User: The target is a phage gp6-like head-tail connector protein: MAITLDEMKKYLRVDFTDDDALIEKLMSEAKNRCLDILRIEADKKATLDTSSISNFDMALMYCVAYTYEHREDCDYKSLNLTLRALLYADREARF
The starting binder is a nanobody: QVKLEESGGGSVQAGGSLRLSCAASGHISNILLTGWFRQVPGKEREGVARILSGRNIIWYADSVRDRFTISQDNAKNTVYLQMNSLKLEDTAIYYCTLLLILSVDGYDAEVVWGQGTQVTVSS

Predicted starting complex, target first:
């Protein structure tokens, strides 16, 4: 199930609307980052059903939270390592 | 080496409740994800609930949503699964699992499994 803006805002504990556009942008960027880590070709990204990818929603939420919290000091190498661990755990234990 | 010990399983009548505990011991570092799986003999293991370490990001299987609650106590390296409104189909062996990031090499992850604890729900 795709994560909605309202669900993401609940997780981030954001009660106001001033950052809605920013959060939507971060959600889109997080989706693309996760799909790039999974090596999904650009022409297949729009049609891929992510519900079969075990930790996809958790990785997306983690990514948005991280980038929202570290807008000026984001460590993308560390972020990508964490996302890779989440997204590839399914291969060993269907995490 | 990390070792997991599950407890709290047992027999309960349908509609009842159980609380599972999973204590992690050993050289615990870089836990990313903690979760519960269950398995009915002869069938594939299925994920039940997962929680990211240090964050309130939680996933539940649809079959247990609103009945089961995962929580963690990071000071004790322990994760819990509160199971309410139990049904016959919840009968299974429940396994605690960890996803570790191996910080020395920077890129590898390891999944650690407990021995499992039996939950039996009877009518």
């Amino acid at each position: 199930m795709a994560i909605t803006l309202d669900e993401m805002k609940k997780y981030l504990r954001v009660d106001f609307t001033d950052d809605d556009a920013l959060i939507e942008k971060l959600m889109s960027e997080a989706k693309n980052r996760c799909l790039d880590i999974l090596r999904i070709e650009a022409d297949k990204k729009a049609t891929l059903d992510t519900s079969s990818i075990s930790n996809f929603d958790m990785a997306l939420m983690y990514c948005v939270a991280y980038t929202y919290e570290h807008r000026e000091d984001c460590d993308y190498k560390s972020l990508n390592l964490t996302l890779r661990a989440l997204l590839y755990a399914d291969r060993e234990a269907r995490f | 080496q990390v070792k997991l010990e599950e407890s709290g399983g047992g027999s309960v009548q349908a509609g009842g409740s159980l609380r599972l505990s999973c204590a992690a011991s050993g050289h615990i570092s870089n836990i990313l994800l903690t979760g519960w799986f269950r398995q009915v003999p002869g069938k594939e293991r299925e994920g039940v609930a997962r929680i990211l370490s240090g964050r309130n990001i939680i996933w539940y299987a649809d079959s247990v949503r609103d009945r089961f609650t995962i929580s963690q106590d990071n000071a004790k390296n322990t994760v819990y699964l509160q199971m309410n409104s139990l049904k016959l189909e919840d009968t299974a062996i429940y396994y605690c699992t960890l996803l570790l990031i191996l910080s020395v090499d920077g890129y590898d992850a390891e999944v650690v499994w407990g021995q499992g604890t039996q939950v039996t729900v009877s009518s």
Residues are counted straight along each chain. Nothing here has been tested at the bench: the structures and every effect on binding are model predictions. Round one is a single substitution in CDR3, Y to F at position 107. What does it do?

Model: Predicted binding is essentially unchanged, so the starting design remains the reference. Y107 only grazes the target's L81, while F107 packs against the target's R84. Elsewhere, the binder's L33 loses its contact with target L86. The tyrosine's hydroxyl makes no hydrogen bond to the target in this model, which may be why removing it costs so little.

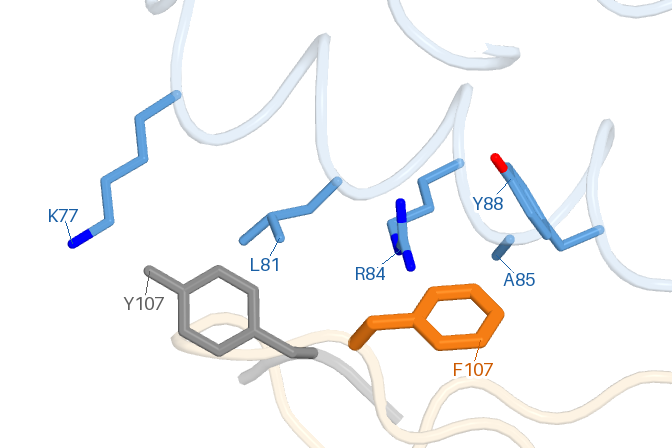
Y107F in close-up, with the old side chain in gray, the new one in orange and target residues, including L81 and R84, in blue. Here and below, any dashes link polar atoms that lie close in one sampled model; the text counts only contacts that most of the models share.

User: Next, L to D at position 98, also in CDR3. How does that compare with the reference?

Model: Predicted binding is stronger, and D98 is carried forward in the new reference. The contacts hardly account for it: leucine and aspartate alike make only slight contact with the target's F95. One tentative reading is that a greasy side chain gains little where it is barely covered, so a charged one can replace it without loss. That explains tolerance better than it explains the gain.

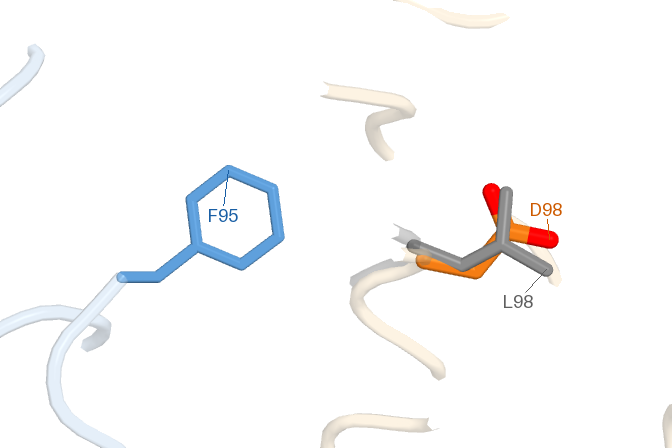
L98D in close-up, with target residue F95.

User: With D98 in place, what about G to R at position 106, further along CDR3?

Model: It makes practically no difference to predicted binding, and the reference stays as it was. G106 sits at the edge of the interface, just touching target L81, and R106 does no more than that. Nearby, the binder's V111 shifts its packing from the target's A93 to R94. The long, charged side chain probably remains largely in water, where it neither helps nor harms much.

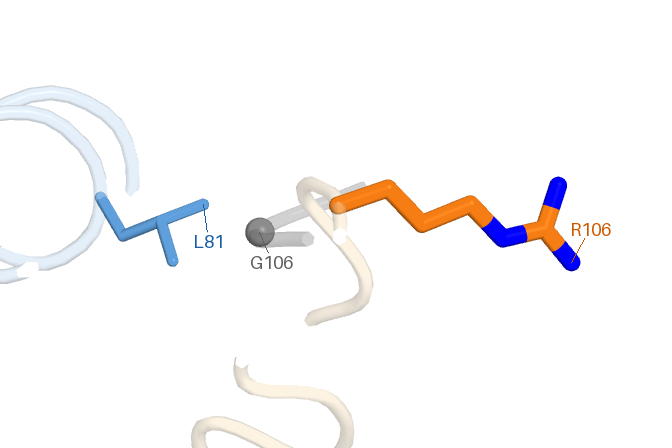
G106R in close-up, with target residue L81.

User: The next round combines three substitutions: R to L at position 50 in CDR2, and T to A at 97 and V to I at 104, both in CDR3. What is the result?

Model: Predicted binding is much weaker, and the model no longer places the complex with any confidence. The reference is kept. In it, R50 hydrogen-bonds to target S54 and N55 and packs on M58 and F95. T97 packs on F95, and V104 has no lasting contact. Leucine cannot form hydrogen bonds through its side chain, so losing R50 is a plausible cause, but the three changes were never separated.

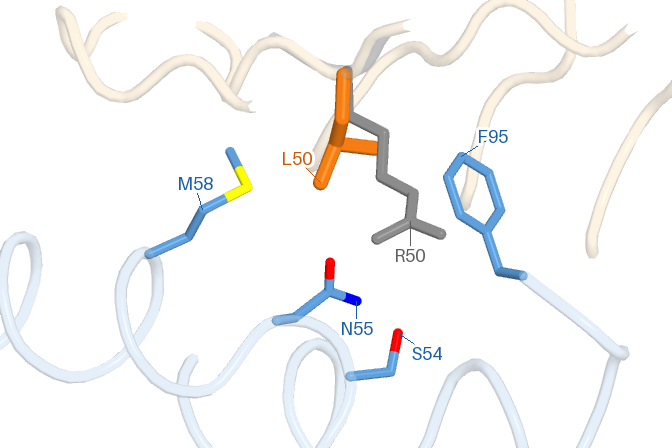
R50L laid onto the earlier design's pose, with target residues S54, N55, M58 and F95.

User: Now a single substitution, L to W at position 99 in CDR3. Does the larger ring help?

Model: No, predicted binding is much weaker, again without a dependable pose, and the reference does not change. L99 nestles against the target's A85, A89 and F95. Tryptophan is also hydrophobic, so greasiness is not what is missing. Its size is the likelier problem, as there may be no room for it here. Because nothing else changed, the loss belongs to this substitution.

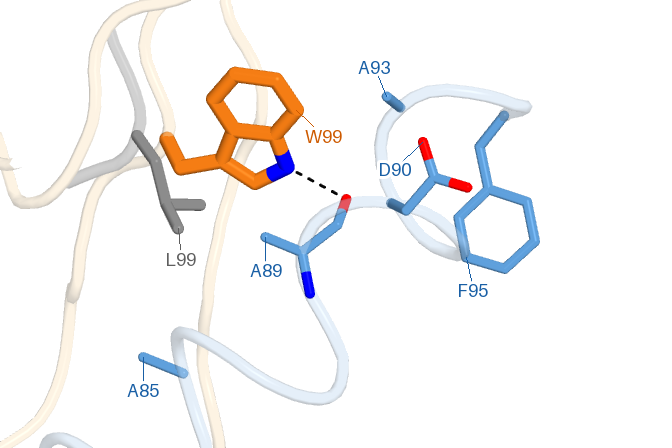
L99W in close-up, with target residues including A85, A89 and F95.

User: Two substitutions come next: L to R at position 33 in CDR1 and I to L at position 57 in CDR2. What happens?

Model: The prediction is much weaker binding, with no reliable placement of the binder, so the reference stands. L33 packs on target M58, L86 and F95, while I57 packs on M58, M61 and Y62. Both are greasy contacts. Putting a positive charge at position 33 looks like the more disruptive change, since I to L is mild, but the pair was only tried together.

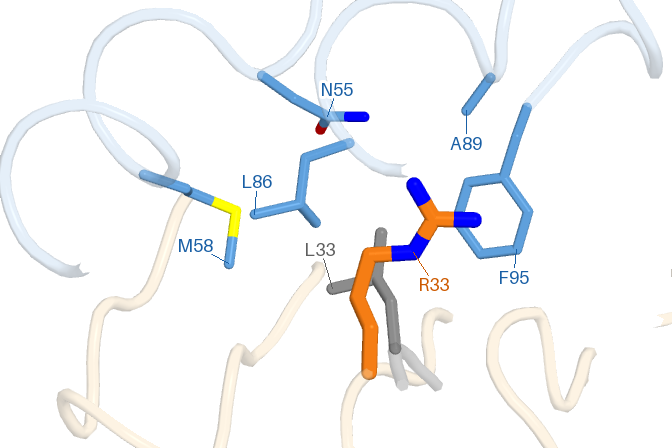
L33R laid onto the earlier design's pose, with target residues including M58, L86 and F95.

User: Another combination: L to F at position 32 in CDR1, I to L at 51 in CDR2, and D to G at 98 in CDR3. How does it fare?

Model: Predicted binding is much weaker and the modelled pose cannot be trusted. The reference, with D98, is retained. L32 packs on target T82 and L86, I51 only brushes M58, and D98 only brushes F95. The bulkier phenylalanine may fit poorly at 32, and this round also removes the aspartate that came with an earlier gain. The contacts alone cannot divide the blame among the three.

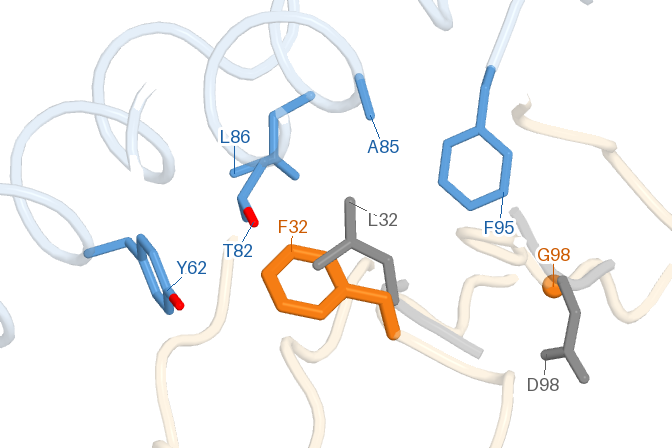
L32F and D98G in close-up, with target residues including T82, L86 and F95.

User: What do two phenylalanines do, N to F at position 56 in CDR2 and G to F at position 106 in CDR3?

Model: Predicted binding is weaker, and the reference is unchanged. F56 touches target Y11 as lightly as N56 did, and F106 has no steady contact at all. The binder's V104 and Y107 now pack on target L81, but L33, F37 and R50 all lose their packing on F95. Two large greasy side chains that find no partner may well cost more than they return, though their shares are unknown.

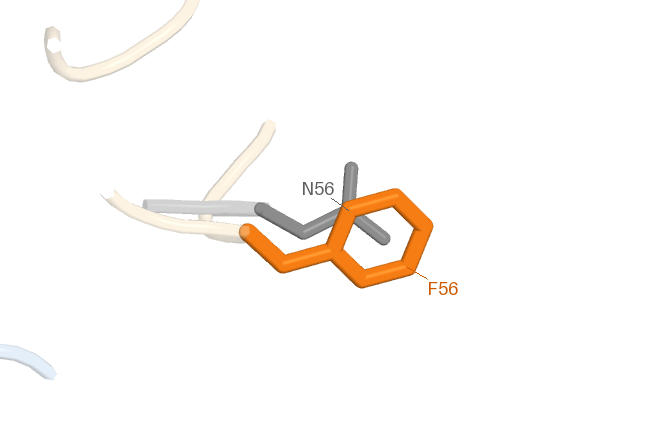
N56F in close-up, where no target residue is close enough to be drawn.

User: Back to one change, in CDR2: L to M at position 52. Does it matter?

Model: Hardly: predicted binding is about the same, and L52 stays in the reference. L52 packs on target M58, Y62 and L86; M52 keeps Y62 and L86 but gives up M58. The salt bridge between the binder's R55 and target E69 also disappears from the model. Methionine is similarly greasy and flexible, which probably lets it fill much the same space.

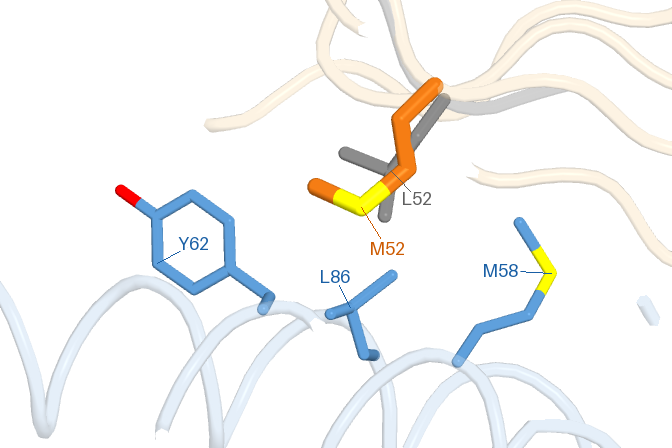
L52M in close-up, with target residues M58, Y62 and L86.

User: And I to Y at position 51, the neighboring residue?

Model: Here predicted binding is weaker, so I51 remains in the reference. The contacts do not show why, because isoleucine and tyrosine each make only marginal contact with target M58. Tyrosine is much larger, and it may disturb the binder's own packing around CDR2, but that is a guess. The weakening itself can be assigned to this substitution, which was made alone.

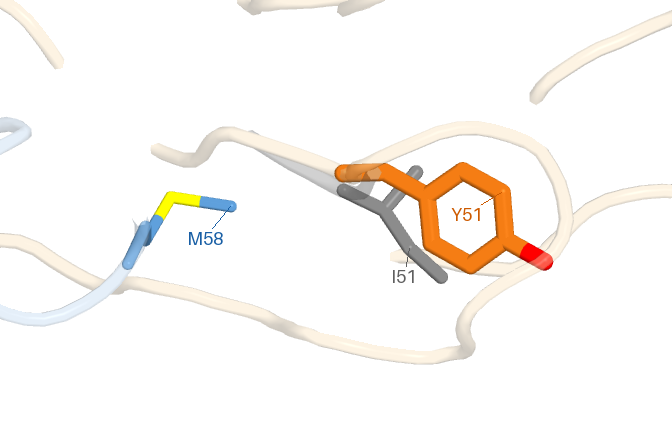
I51Y in close-up, with target residue M58.

User: Two larger aromatic residues are next: T to Y at position 34 in CDR1 and L to W at position 52 in CDR2. What is predicted?

Model: Much weaker binding, and no credible pose, so the reference holds. T34 lies beside target F95 with little contact, whereas L52 is well packed against M58, Y62 and L86. Both replacements are far bulkier, and crowding is a reasonable suspicion. Which of them does the damage is not resolved.

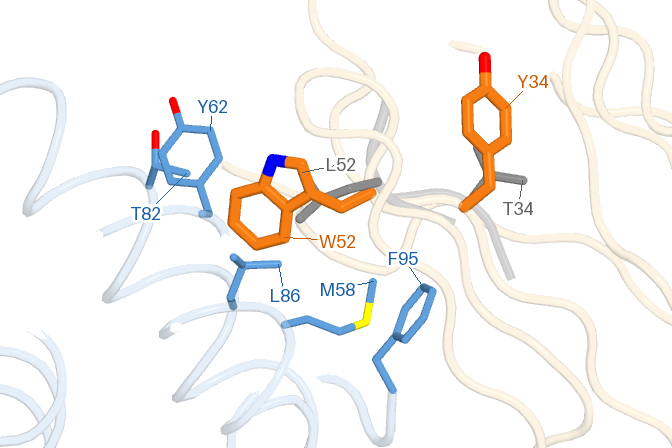
T34Y and L52W laid onto the earlier design's pose, with target residues including M58, Y62, L86 and F95.

User: Three substitutions together: L to I at position 52 and R to Y at 55, both in CDR2, and A to V at 109 in CDR3. How do they do?

Model: Predicted binding is stronger. I52, Y55 and V109 join D98 in the new reference. I52 keeps all three of the old contacts, M58, Y62 and L86. Y55 still packs on target Y62 but gives up the salt bridge that R55 made with E69, and V109 now packs on E92, which A109 barely reached. Some packing by L33, L99 and V111 is lost. An aromatic residue suits a tyrosine neighbor, which may help, but the gain belongs to the trio.

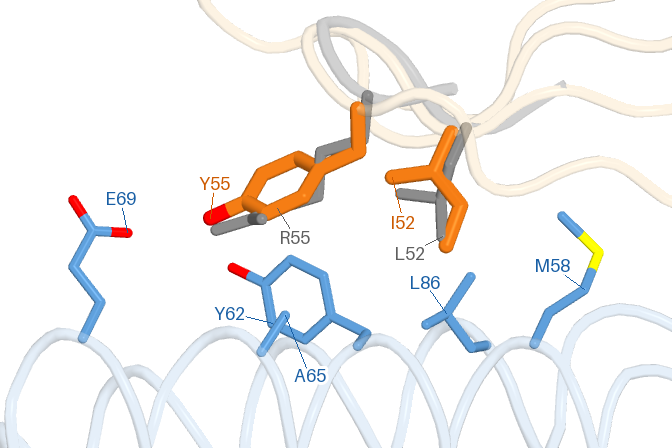
L52I and R55Y in close-up, with target residues including M58, Y62, E69 and L86.

User: On that reference, what about L to M at position 33 in CDR1, N to D at 56 in CDR2 and G to R at 106 in CDR3?

Model: Predicted binding is roughly level, and the reference is kept. M33 packs on target L86 and F95, as L33 did, and adds M58. D56 and R106 remain peripheral, near Y11 and L81. The backbone of the binder's D105 gains a hydrogen bond to target K77, and V109 and V111 pick up packing on A85 and F95. These extra contacts bring no predicted benefit, a reminder that counting contacts is not enough.

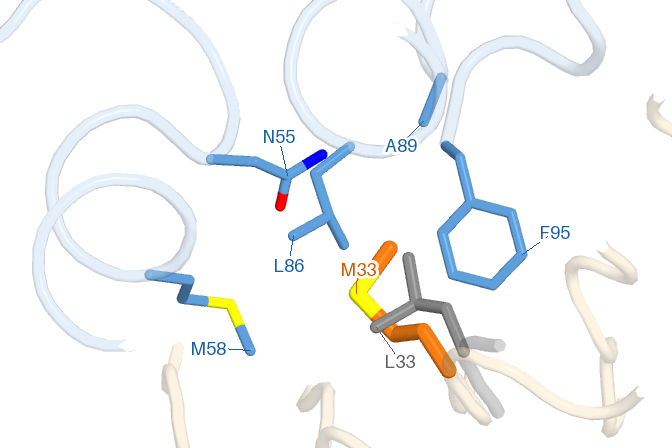
L33M in close-up, with target residues including M58, L86 and F95.

User: Next, I to D at position 57 in CDR2 with T to I at position 97 in CDR3?

Model: Predicted binding is much weaker, with the pose lost as well, and the reference is untouched. I57 sits among target Y11, M58, M61 and Y62, and T97 packs on F95. Placing a negative charge in that largely greasy pocket is the likelier fault, yet T97I came with it and cannot be cleared.

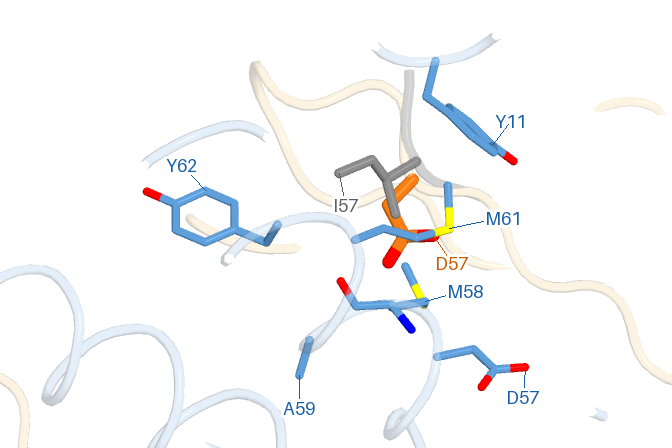
I57D laid onto the earlier design's pose, with target residues including Y11, M58, M61 and Y62.

User: And T to V at position 34 in CDR1 together with Y to E at position 107 in CDR3?

Model: This pair also gives much weaker predicted binding and no usable pose. The reference keeps T34 and Y107. T34 just touches target F95, while Y107 packs on R84. Glutamate's charge is opposite to that of R84, so attraction alone evidently does not rescue the pair. Loss of the aromatic ring may be the reason, with T34V as a possible contributor.

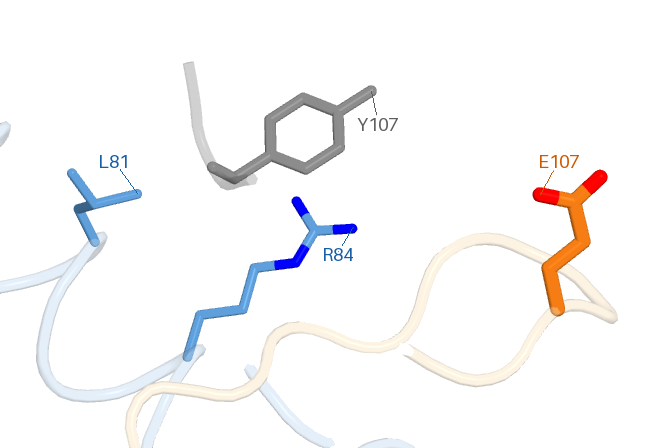
Y107E laid onto the earlier design's pose, with target residues L81 and R84.

User: Now a small change in CDR2, G to A at position 54?

Model: Predicted binding barely moves, and G54 stays in the reference. Glycine has no steady contact with the target, and alanine only grazes Y62. Around it, the binder's Y55 gains packing on target Y66 while I57 loses Y11. One added methyl group at the margin is probably too small to matter.

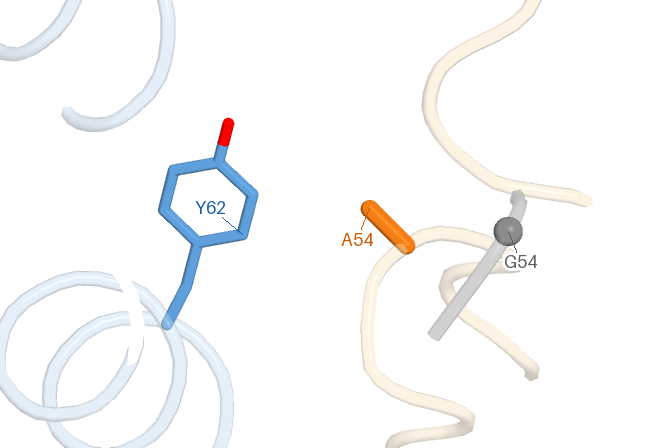
G54A in close-up, with target residue Y62.

User: The same swap in CDR1, G to A at position 35?

Model: This time predicted binding is weaker, and G35 is retained. A35 does gain packing on target F95, where glycine only touched it. In exchange, the binder's F37 loses R94, I101 loses L81 and V111 loses E92. Even a methyl group may be too much in this spot, pushing neighbors out of place.

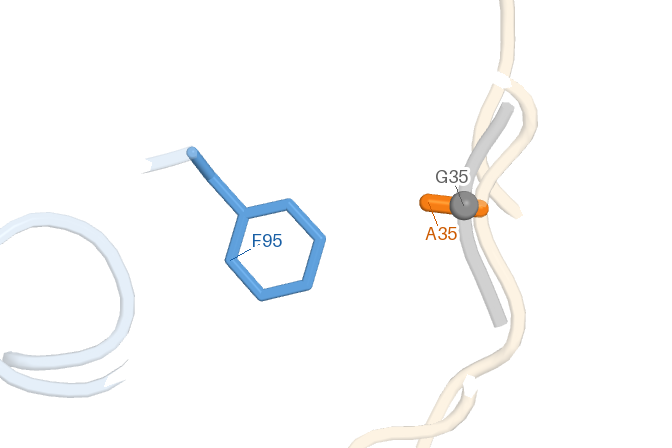
G35A in close-up, with target residue F95.

User: What about I to T at position 58 in CDR2 with I to L at position 101 in CDR3?

Model: Predicted binding is stronger, and T58 and L101 enter the reference. Position 58 only skims target M58 with either residue. L101 packs on L81 and T82 but drops the contact I101 had with A85. The binder's Y107 also gains a hydrogen bond to target E92, while F37 loses R94 and V111 loses E92. That new bond may contribute, but the two substitutions were not tested apart.

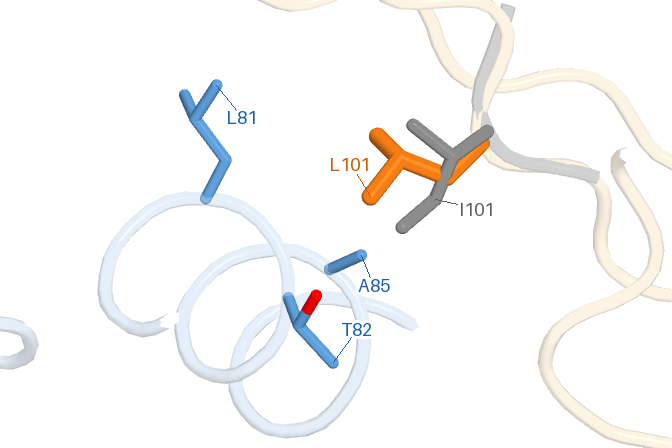
I101L in close-up, with target residues L81, T82 and A85.

User: Which design is best overall, and how does it differ from the start?

Model: It is this last reference, which carries L98D, L52I, R55Y, A109V, I58T and I101L. Its predicted binding is much stronger than the starting design's, though the modelled interface earns only moderate confidence. Its sequence is: QVKLEESGGGSVQAGGSLRLSCAASGHISNILLTGWFRQVPGKEREGVARIISGYNITWYADSVRDRFTISQDNAKNTVYLQMNSLKLEDTAIYYCTDLLLLSVDGYDVEVVWGQGTQVTVSS

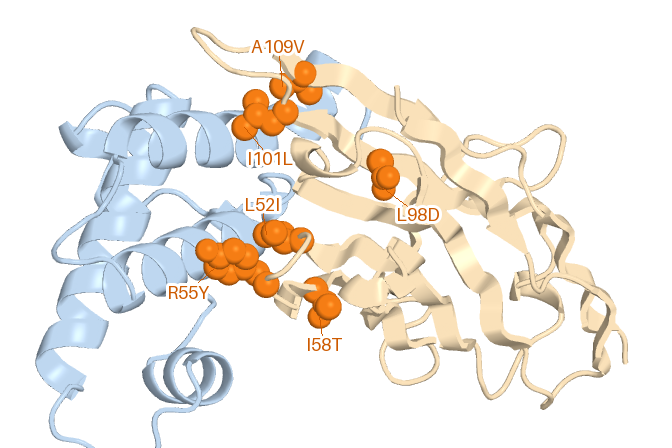
The whole final complex, with the target in pale blue, the binder in pale orange and the side chains that differ from the start as orange spheres.

User: So what does this target want from a binder?

Model: The predictions favor a greasy core of fitted size, facing target M58, Y62, L86 and F95. Position 99 wants leucine, since tryptophan alone is costly. Position 52 accepts leucine, methionine or isoleucine; tryptophan appears only in a failed pair. Position 33 suits leucine, and methionine is tolerated, while arginine is suspect. I57 is best left alone, as both pairs that changed it did badly. At 101, leucine arrived with a gain, but isoleucine also packs well.

Polar groups belong where they have partners. R50 is worth keeping for its hydrogen bonding at N55, although its loss was only seen among other changes. Position 107 favors an aromatic ring: tyrosine and phenylalanine ranked alike early on, and tyrosine later hydrogen-bonds to E92. Tyrosine at 55 is a reasonable choice beside Y62, with its credit shared.

At the margins, aspartate at 98 beats leucine by itself, and 106 tolerates arginine. Avoid added bulk at 35 and 51, where single substitutions weaken predicted binding, and be wary of charge within the greasy core.